# Antibody contacts on a DUF1540 domain-containing protein

The target is a DUF1540 domain-containing protein from Actinomycetes.

Target sequence: MTNQTLVSTCATTACAYNNGGCTALAVTIGGTGARPTCATFVKLDARGGLPVANGRVGACQRLECVHNKDLLCTAPAIDVAGDTAECASFTAR

Starting antibody Fv, numbered sequentially along each chain: VH: QVQLVQSGAEVKKPGASVKVSCKASGYSFIIYDIHWVRQAPGQGLEWMGEIWPINGYTNYNEKFKSRVTMTRDTSTSTVYMELSSLRSEDTAVYYCARQLHKTDRDLWGQGTTVTVSS VL: DIQMTQSPSSLSASVGDRVTITCRASQGVDNYLAWYQQKPGKAPKLLIYSASSLRTGVPSRFSGSGSGTDFTFTISSLQPEDIATYYCQQYYYFPYTFGQGTKLEIK

The predicted pose of the binder on its target:
Amino acid sequence: MTNQTLVSTCATTACAYNNGGCTALAVTIGGTGARPTCATFVKLDARGGLPVANGRVGACQRLECVHNKDLLCTAPAIDVAGDTAECASFTAR
Amino acid sequence: QVQLVQSGAEVKKPGASVKVSCKASGYSFIIYDIHWVRQAPGQGLEWMGEIWPINGYTNYNEKFKSRVTMTRDTSTSTVYMELSSLRSEDTAVYYCARQLHKTDRDLWGQGTTVTVSS
Amino acid sequence: DIQMTQSPSSLSASVGDRVTITCRASQGVDNYLAWYQQKPGKAPKLLIYSASSLRTGVPSRFSGSGSGTDFTFTISSLQPEDIATYYCQQYYYFPYTFGQGTKLEIK
């Protein structure tokens, strides 16, 4: 039913789910500052996730983004980058 | 040798456009956002907007949104800021900055003086 | 836009003095506040981010505190090389905004 938004690229290589891209099943986009962040980002001395990078956006808490509909992302894909795993596809209304 | 190197000083007439370049070296260009901040003579700092090299997305300060365009060229690791319809109050030093404030990895260009005079 | 008001606008102090600069936001900005040092003819230099986190390589005499709307920047023992203008900046709301600056001089 839902066409879940792909995490097309994740350049935040410190994340435990980053293995040539996001290997988490799904991520939540959130954060409290001006720029949304991946709340699923975790820095561990371990690697996790699926064998292939195919992570999807499961939820987005950032209502001010033009792509947010009903706390879901409607962008075709997002890119995550920066040391704090920020959503680089964020567009304010 | 991580650095941002900006293009040289510009003198422009009112109504013209200016395009300032900011070339990154010594780090992976696409990982970090680049901001543009300007400073008029004897004045404080003013945030103009940001660009994400990974995908070219921008977020502009509404004050400049109708006149500013930020672009990037990943093949040359360079961002550009173009400001059109210049006025005398656009006379300032224009800085590019990586990440700006977010972590201890901020990095600033040397600044580009743009003078708008008739 | 969020107004950032610094106090004082300028300040004269002696080497070894404790220097305090305040920054007030017109709305709460959580801990999304940075402090910059700018010397004449130079780009600003980040000293403190997240209100109180000292950038690697910045001397320990510099510190920051506060959250929400009221923030304080302190130099515990002023050194001659600390002559500069200091700016706070909030990054909780777009557009990011800076305080008007505090010019610090040595007596």

All structures and binding outcomes here are computed, not measured.

## CDR-H2 and neighboring loops

The first candidate swaps heavy-chain Ile54 to Asp and light-chain Tyr32 to Gly. The isoleucine packs against target Thr9 and Asp79, while the tyrosine hydrogen-bonds to target Thr32 and the Gly33 backbone. Computed binding falls far below the start, and no reliable complex emerges. A carboxylate may repel target Asp79, and glycine cannot replace the ring's contacts.

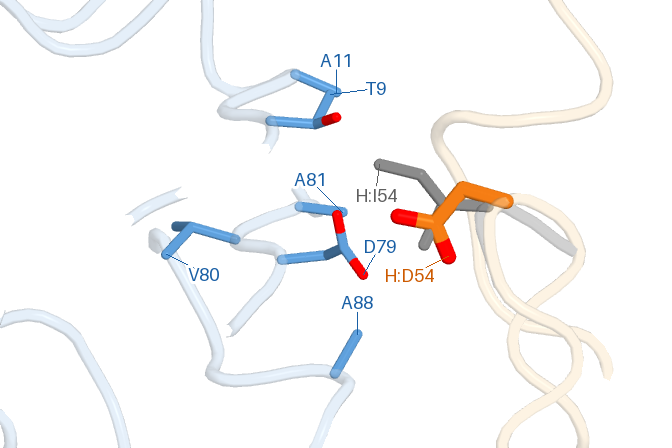
Heavy-chain Ile54 to Asp, overlaid on the earlier pose near target Thr9 and Asp79, with the old side chain gray, the new one orange and target residues blue. In every panel, a dashed line is a polar contact in that particular model; the text counts only contacts that most of the models share.

Next, heavy-chain Ile54 to Asn accompanies heavy-chain Tyr57 to Asn, replacing side chains that rest on target Thr9, Asp79 and Ser89. The candidate scores far below the start, without a dependable pose. Asparagine is neutral, so lost nonpolar packing could explain both results involving Ile54.

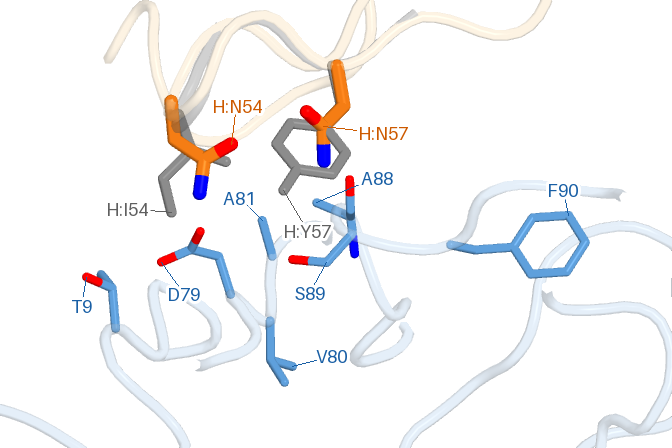
Heavy-chain Ile54 to Asn and Tyr57 to Asn, overlaid on the earlier pose near target Thr9, Asp79 and Ser89.

Heavy-chain Tyr57 to Leu is paired with light-chain Tyr96 to Ser. The former tyrosine lies against target Ser89; the latter grazes target Ala34 and Arg35. This pair underperforms badly in silico, leaving its placement uncertain. Either swap could be responsible, since even a lightly contacting ring may support neighboring loops.

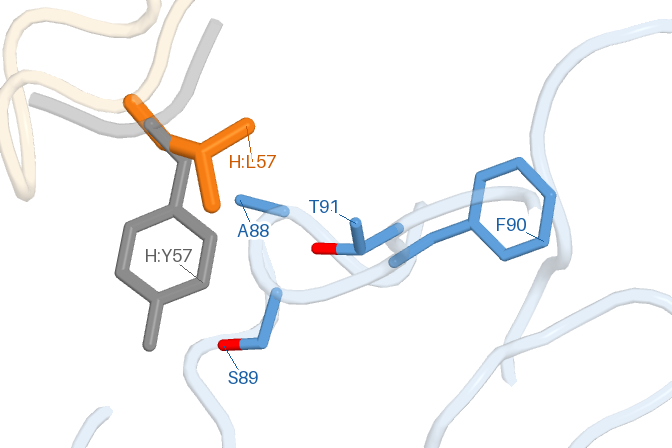
Heavy-chain Tyr57 to Leu beside target Ala88, Ser89 and Phe90.

Another candidate combines heavy-chain Ile31 to Val with heavy-chain Asn55 to Ser. Ile31 forms a backbone-to-backbone hydrogen bond with target Gly82, and Asn55 hydrogen-bonds to target Asp79, Ser89 and the Ala88 backbone. By the model, it is much less likely to bind, and no convincing pose appears. Valine keeps the backbone groups, so suspicion falls on serine, which probably cannot span the amide's partners.

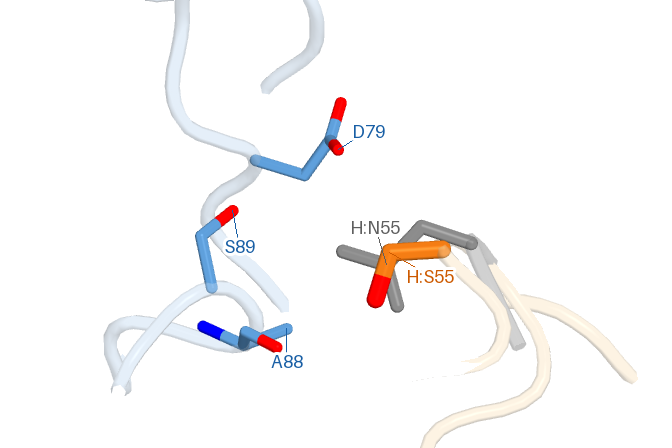
Heavy-chain Asn55 to Ser, overlaid on the earlier pose near target Asp79, Ala88 and Ser89.

## CDR-L3 and the surface around target Arg35

Light-chain Tyr91 to Arg comes with light-chain Tyr92 to Asp. Tyr91 only brushes target Ala34, whereas Tyr92 covers target Thr32 and Gly33 and hydrogen-bonds to the backbone of target Thr32 and Ala34. Computed binding drops sharply, with no trustworthy arrangement. Charged groups plausibly suit this uncharged stretch poorly.

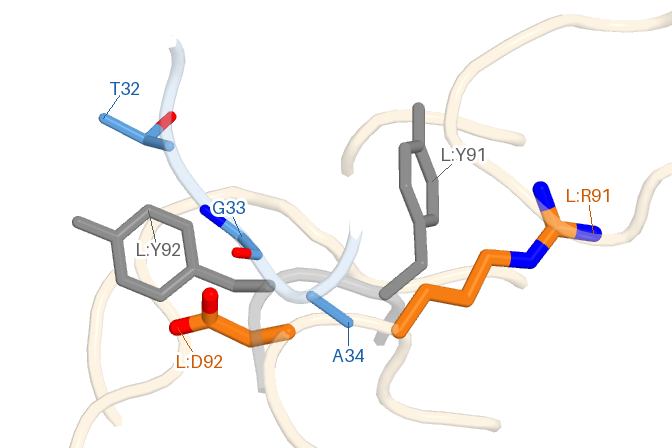
Light-chain Tyr91 to Arg and Tyr92 to Asp beside target Thr32, Gly33 and Ala34.

Heavy-chain Trp52 to Leu and Lys102 to His are tested together. The tryptophan packs against target Arg35, Ala81, Glu86 and Ala88, and the lysine forms a salt bridge with target Glu86. The candidate comes out far behind in the prediction and cannot be placed reliably. Leucine probably covers too little of the indole's broad footprint, though the lysine swap may contribute.

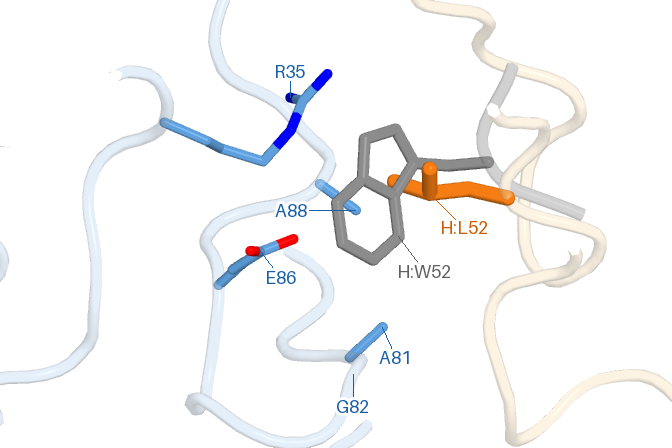
Heavy-chain Trp52 to Leu among target Arg35, Ala81, Glu86 and Ala88.

Light-chain Tyr32 to His and Tyr92 to Ile alter both rings that contact target Thr32 and Gly33. The result scores far below the start, with no settled pose. Flat tyrosine rings can lie close to the exposed backbone at a glycine, a fit that shorter histidine and branched isoleucine may not reproduce.

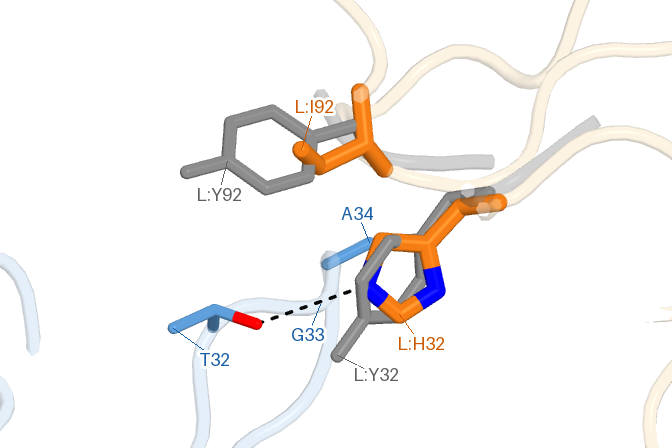
Light-chain Tyr32 to His and Tyr92 to Ile beside target Thr32, Gly33 and Ala34.

Heavy-chain Asn59 to Ile joins light-chain Tyr93 to Lys. The original residues make only glancing contact, with target Arg35 and Ala34 respectively. Computed binding goes down steeply, and the model finds no credible complex. Such faint contacts do not explain the loss.

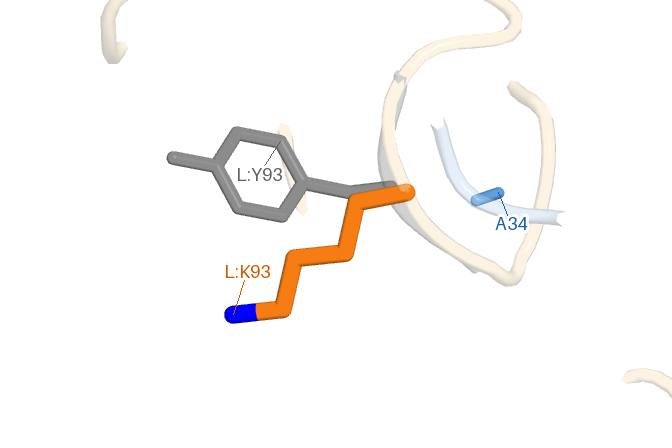
Light-chain Tyr93 to Lys, overlaid on the earlier pose near target Ala34.

The next swaps are heavy-chain Lys102 to Tyr and light-chain Phe94 to Tyr. The lysine pairs with target Glu86 but also sits near positively charged target Arg35; the phenylalanine rests on target Ala34 and Phe90. The prediction is about level with the start, which is retained. Light-chain Tyr94 preserves the packing, while heavy-chain Tyr102 merely skims target Thr84. Heavy-chain Asp33 gains a salt bridge and heavy-chain His35 a hydrogen bond to target Arg35, but heavy-chain Arg105 loses its bridge to target Asp83. Gains and losses may cancel, and Lys102 appears replaceable.

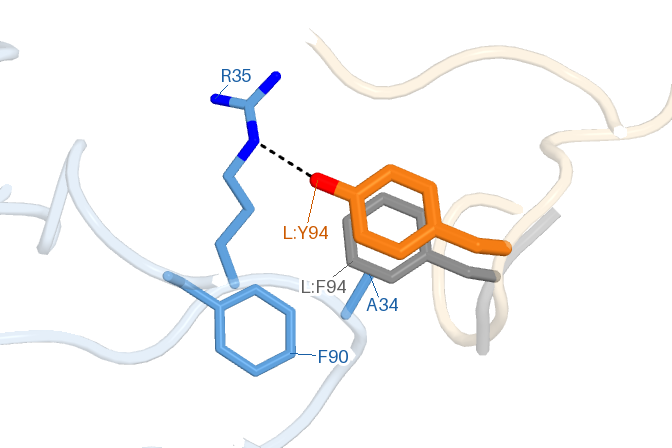
Light-chain Phe94 to Tyr beside target Ala34, Arg35 and Phe90.

Light-chain Tyr92 to Phe and Tyr93 to Leu change the ring over target Thr32 and Gly33 and its neighbor, which grazes target Ala34. The candidate underperforms in silico and lacks a reliable pose. Phenylalanine keeps the ring but not the hydroxyl, so the lost hydrogen-bonding group may matter, as may the change at position 93.

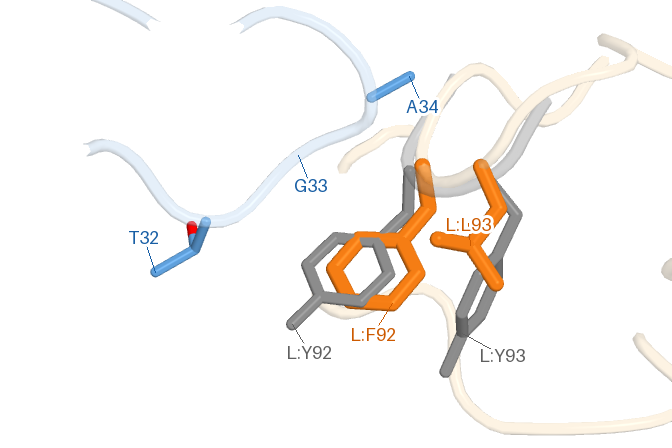
Light-chain Tyr92 to Phe and Tyr93 to Leu beside target Thr32, Gly33 and Ala34.

## Heavy-chain loops along target Asp79 to Ala92

Heavy-chain Ile31 to Leu is combined with heavy-chain Arg105 to Lys. Ile31 meets target Gly82 through its backbone, and Arg105 forms a salt bridge with target Asp83. Computed binding goes up, making this the best design so far, and both swaps carry forward. Leu31 keeps the backbone bond and adds packing on target Ala11 and Gly82, while Lys105 only brushes target Asp83 in this model. Light-chain Tyr32 shifts its backbone hydrogen bond from target Gly33 to Thr32. Leucine branches farther from the backbone and may fit this surface better, although its effect is not isolated.

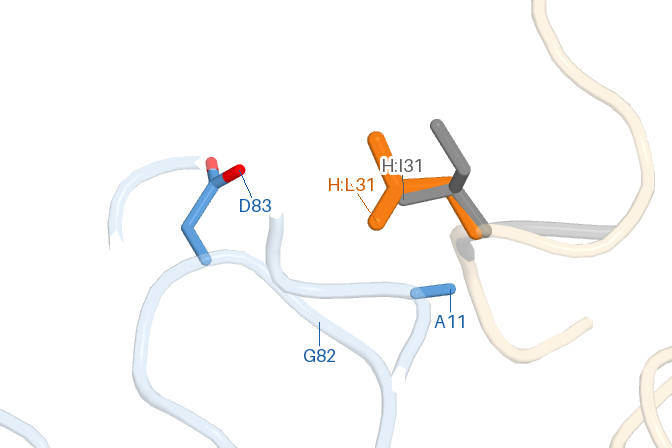
Heavy-chain Ile31 to Leu beside target Ala11, Gly82 and Asp83.

On that background come heavy-chain Tyr57 to Thr and His101 to Val. Tyr57 packs on target Ser89; His101 has no persistent target contact. The candidate comes out ahead in the prediction and becomes the best design so far, with both swaps kept. Thr57 still touches target Ser89 and adds a hydrogen bond to the target Ala88 backbone. Heavy-chain Asn59 now bonds to the backbone of target Phe90 and Ala92, while heavy-chain Ile54 loses packing on target Ala81. A compact hydroxyl-bearing residue may let the loop settle closer, in a way asparagine and leucine might not. Val101 makes no steady contact but could help indirectly.

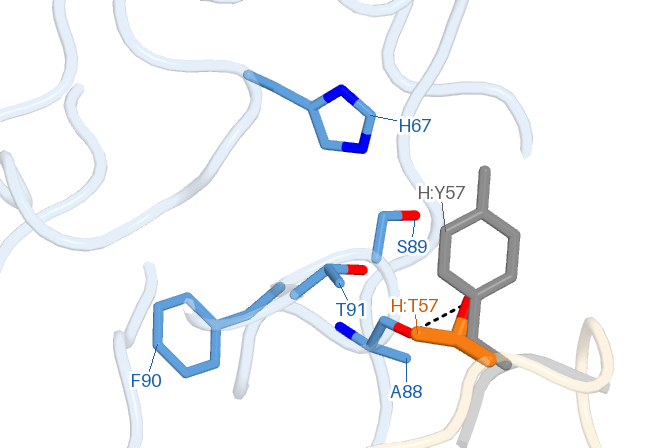
Heavy-chain Tyr57 to Thr beside target Ala88, Ser89, Phe90 and Thr91.

Heavy-chain Leu31 to Val and Leu100 to Asp follow. Leu31 contacts target Ala11 and Gly82, whereas Leu100 has no lasting partner on the target. The candidate scores about even with the best design so far and is not adopted. Val31 holds target Gly82 but loses Ala11, Asp100 sits near the like charge of target Asp83, and light-chain Tyr96 loses packing on target Ala34. Tolerance of valine here points further toward heavy-chain Asn55 to Ser as the cause of the earlier drop, and cautions against crediting Leu31 alone for the earlier gain.

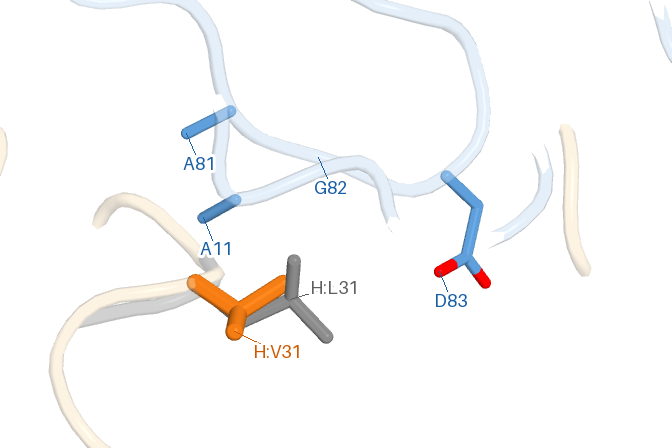
Heavy-chain Leu31 to Val beside target Ala11, Gly82 and Asp83.

Heavy-chain Leu100 to Asp appears again, now with heavy-chain Tyr32 to Trp. This tyrosine packs on target Gly82 and Asp83 and hydrogen-bonds to the latter. By the model, the candidate is less likely to bind than the best design so far. Trp32 retains only the packing on target Asp83, and Asp100 again lies near that carboxylate. Because the previous candidate tolerates Asp100, tryptophan is the likelier cause.

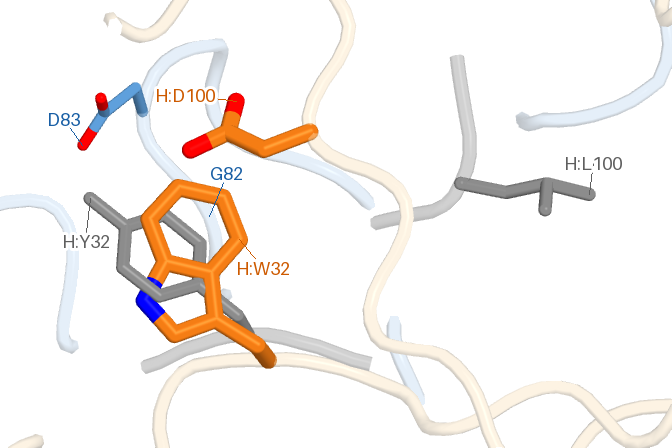
Heavy-chain Tyr32 to Trp and Leu100 to Asp beside target Gly82 and Asp83.

Heavy-chain Tyr32 to Trp, at the same contact with target Gly82 and Asp83, is then paired with heavy-chain Glu50 to Asp. Glu50 forms a salt bridge with target Arg35. Computed binding goes down. Asp50 maintains the bridge and Trp32 packs on both target residues, but the hydrogen bond to target Asp83 is again missing. That shared loss suggests the tyrosine hydroxyl matters.

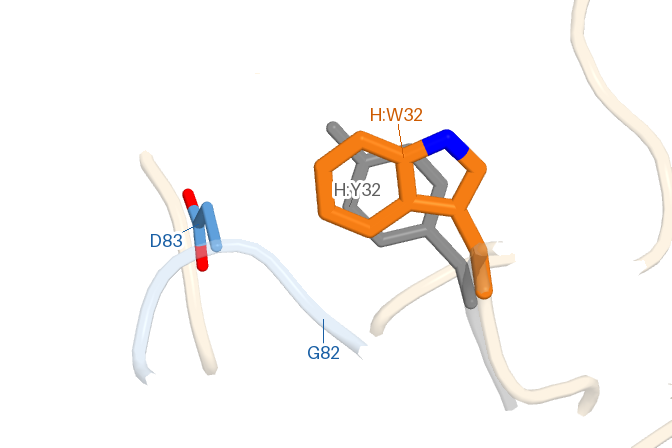
Heavy-chain Tyr32 to Trp beside target Gly82 and Asp83.

Heavy-chain Leu31 to Phe and Thr57 to Ala change the residue on target Ala11 and Gly82 and the one contacting target Ala88 and Ser89. This candidate scores below the best design so far. Phe31 extends its packing to target Asp83, but heavy-chain Tyr32 loses its own packing on target Gly82 and Asp83. Ala57 forfeits the hydrogen bond and scarcely reaches target Ala88. Crowding by the ring, loss of the hydroxyl, or both could be responsible.

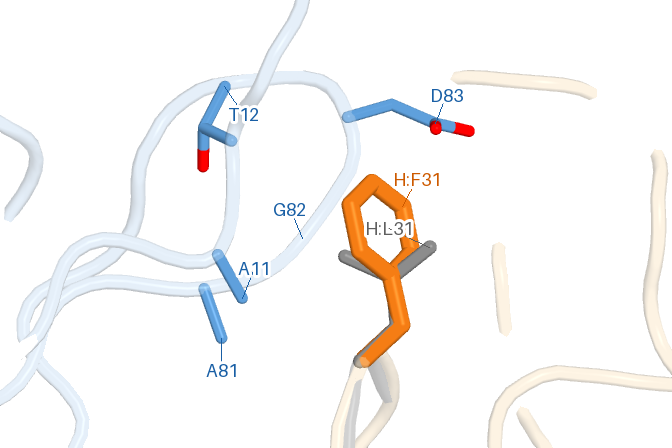
Heavy-chain Leu31 to Phe beside target Ala11, Gly82 and Asp83.

Heavy-chain Tyr32 to Leu is matched with light-chain Tyr32 to Leu. The heavy-chain ring packs and hydrogen-bonds at target Asp83, and the light-chain ring does so at target Thr32. The pair comes out behind in the prediction. The heavy-chain leucine only grazes target Gly82 and Asp83, and the light-chain one only target Gly33. Nonpolar bulk seems a poor substitute for tyrosine's reach and hydroxyl.

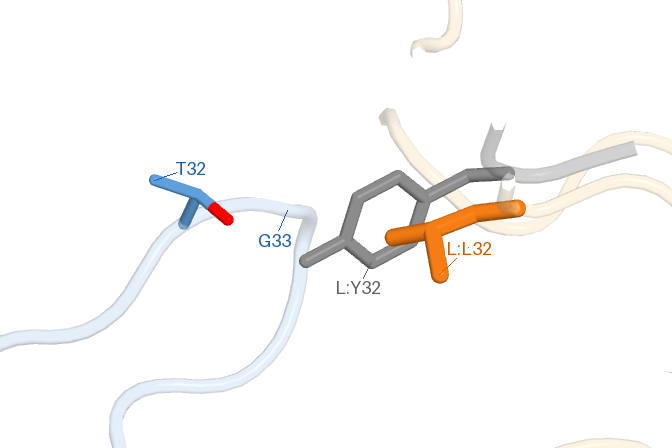
Light-chain Tyr32 to Leu beside target Thr32 and Gly33.

Heavy-chain Asn55 to Thr accompanies heavy-chain Lys105 to Arg. Asn55 bonds to target Asp79, Ala88 and Ser89, and Lys105 forms a salt bridge with target Asp83 in the best design so far. Computed binding plunges, and no dependable pose remains. Arginine makes that same bridge in the starting design, so threonine is the stronger suspect. Like serine, it probably cannot reproduce the amide's network.

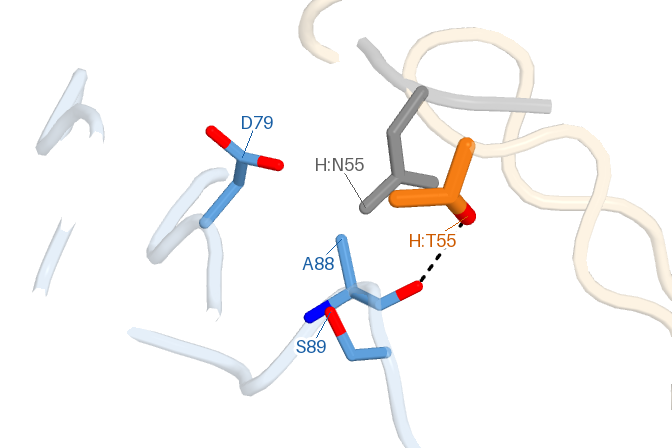
Heavy-chain Asn55 to Thr beside target Asp79, Ala88 and Ser89.

## The interface as a whole

The best design overall carries four heavy-chain swaps: Ile31 to Leu, Tyr57 to Thr, His101 to Val and Arg105 to Lys. It outperforms the start by a wide margin in silico, although its predicted interface is only moderately confident.

Final sequence: VH: QVQLVQSGAEVKKPGASVKVSCKASGYSFILYDIHWVRQAPGQGLEWMGEIWPINGTTNYNEKFKSRVTMTRDTSTSTVYMELSSLRSEDTAVYYCARQLVKTDKDLWGQGTTVTVSS VL: DIQMTQSPSSLSASVGDRVTITCRASQGVDNYLAWYQQKPGKAPKLLIYSASSLRTGVPSRFSGSGSGTDFTFTISSLQPEDIATYYCQQYYYFPYTFGQGTKLEIK

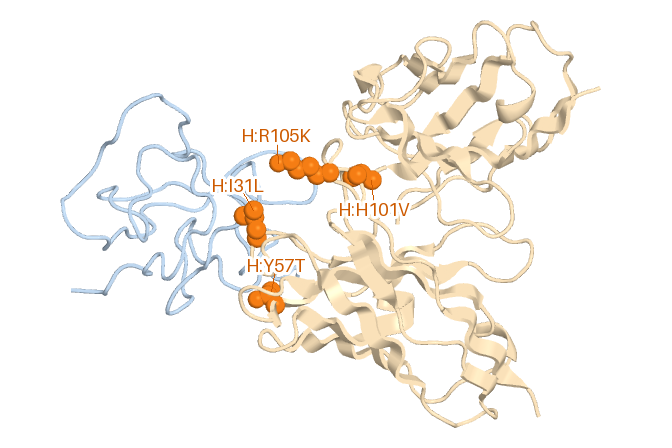
The final complex, with the target pale blue, the antibody pale orange and side chains that differ from the start as orange spheres.

The predictions favor a heavy-chain CDR-H2 that combines packing with well-placed hydrogen bonds. Trp52 supplies a broad ring over target Ala81, Glu86 and Ala88, and Ile54 a nonpolar contact with target Thr9 and Asp79. The Asn55 amide links target Asp79, Ala88 and Ser89, while small, polar Thr57 and Asn59 engage the target backbone.

Around target Gly82 and Asp83, they favor an aliphatic residue at heavy-chain 31, tyrosine at heavy-chain 32 and a positive charge at heavy-chain 105. Acidic heavy-chain residues 33 and 50 complement target Arg35. Light-chain Tyr32 and Tyr92 suit the target's Thr32 to Ala34 stretch, with an aromatic ring at light-chain 94 against target Phe90.

Since every candidate changes two residues, the cautions are inferences. The predictions argue against shortening heavy-chain Asn55 or Trp52, making heavy-chain Ile54 polar, and replacing Tyr32 on either chain or light-chain Tyr92, even with another ring.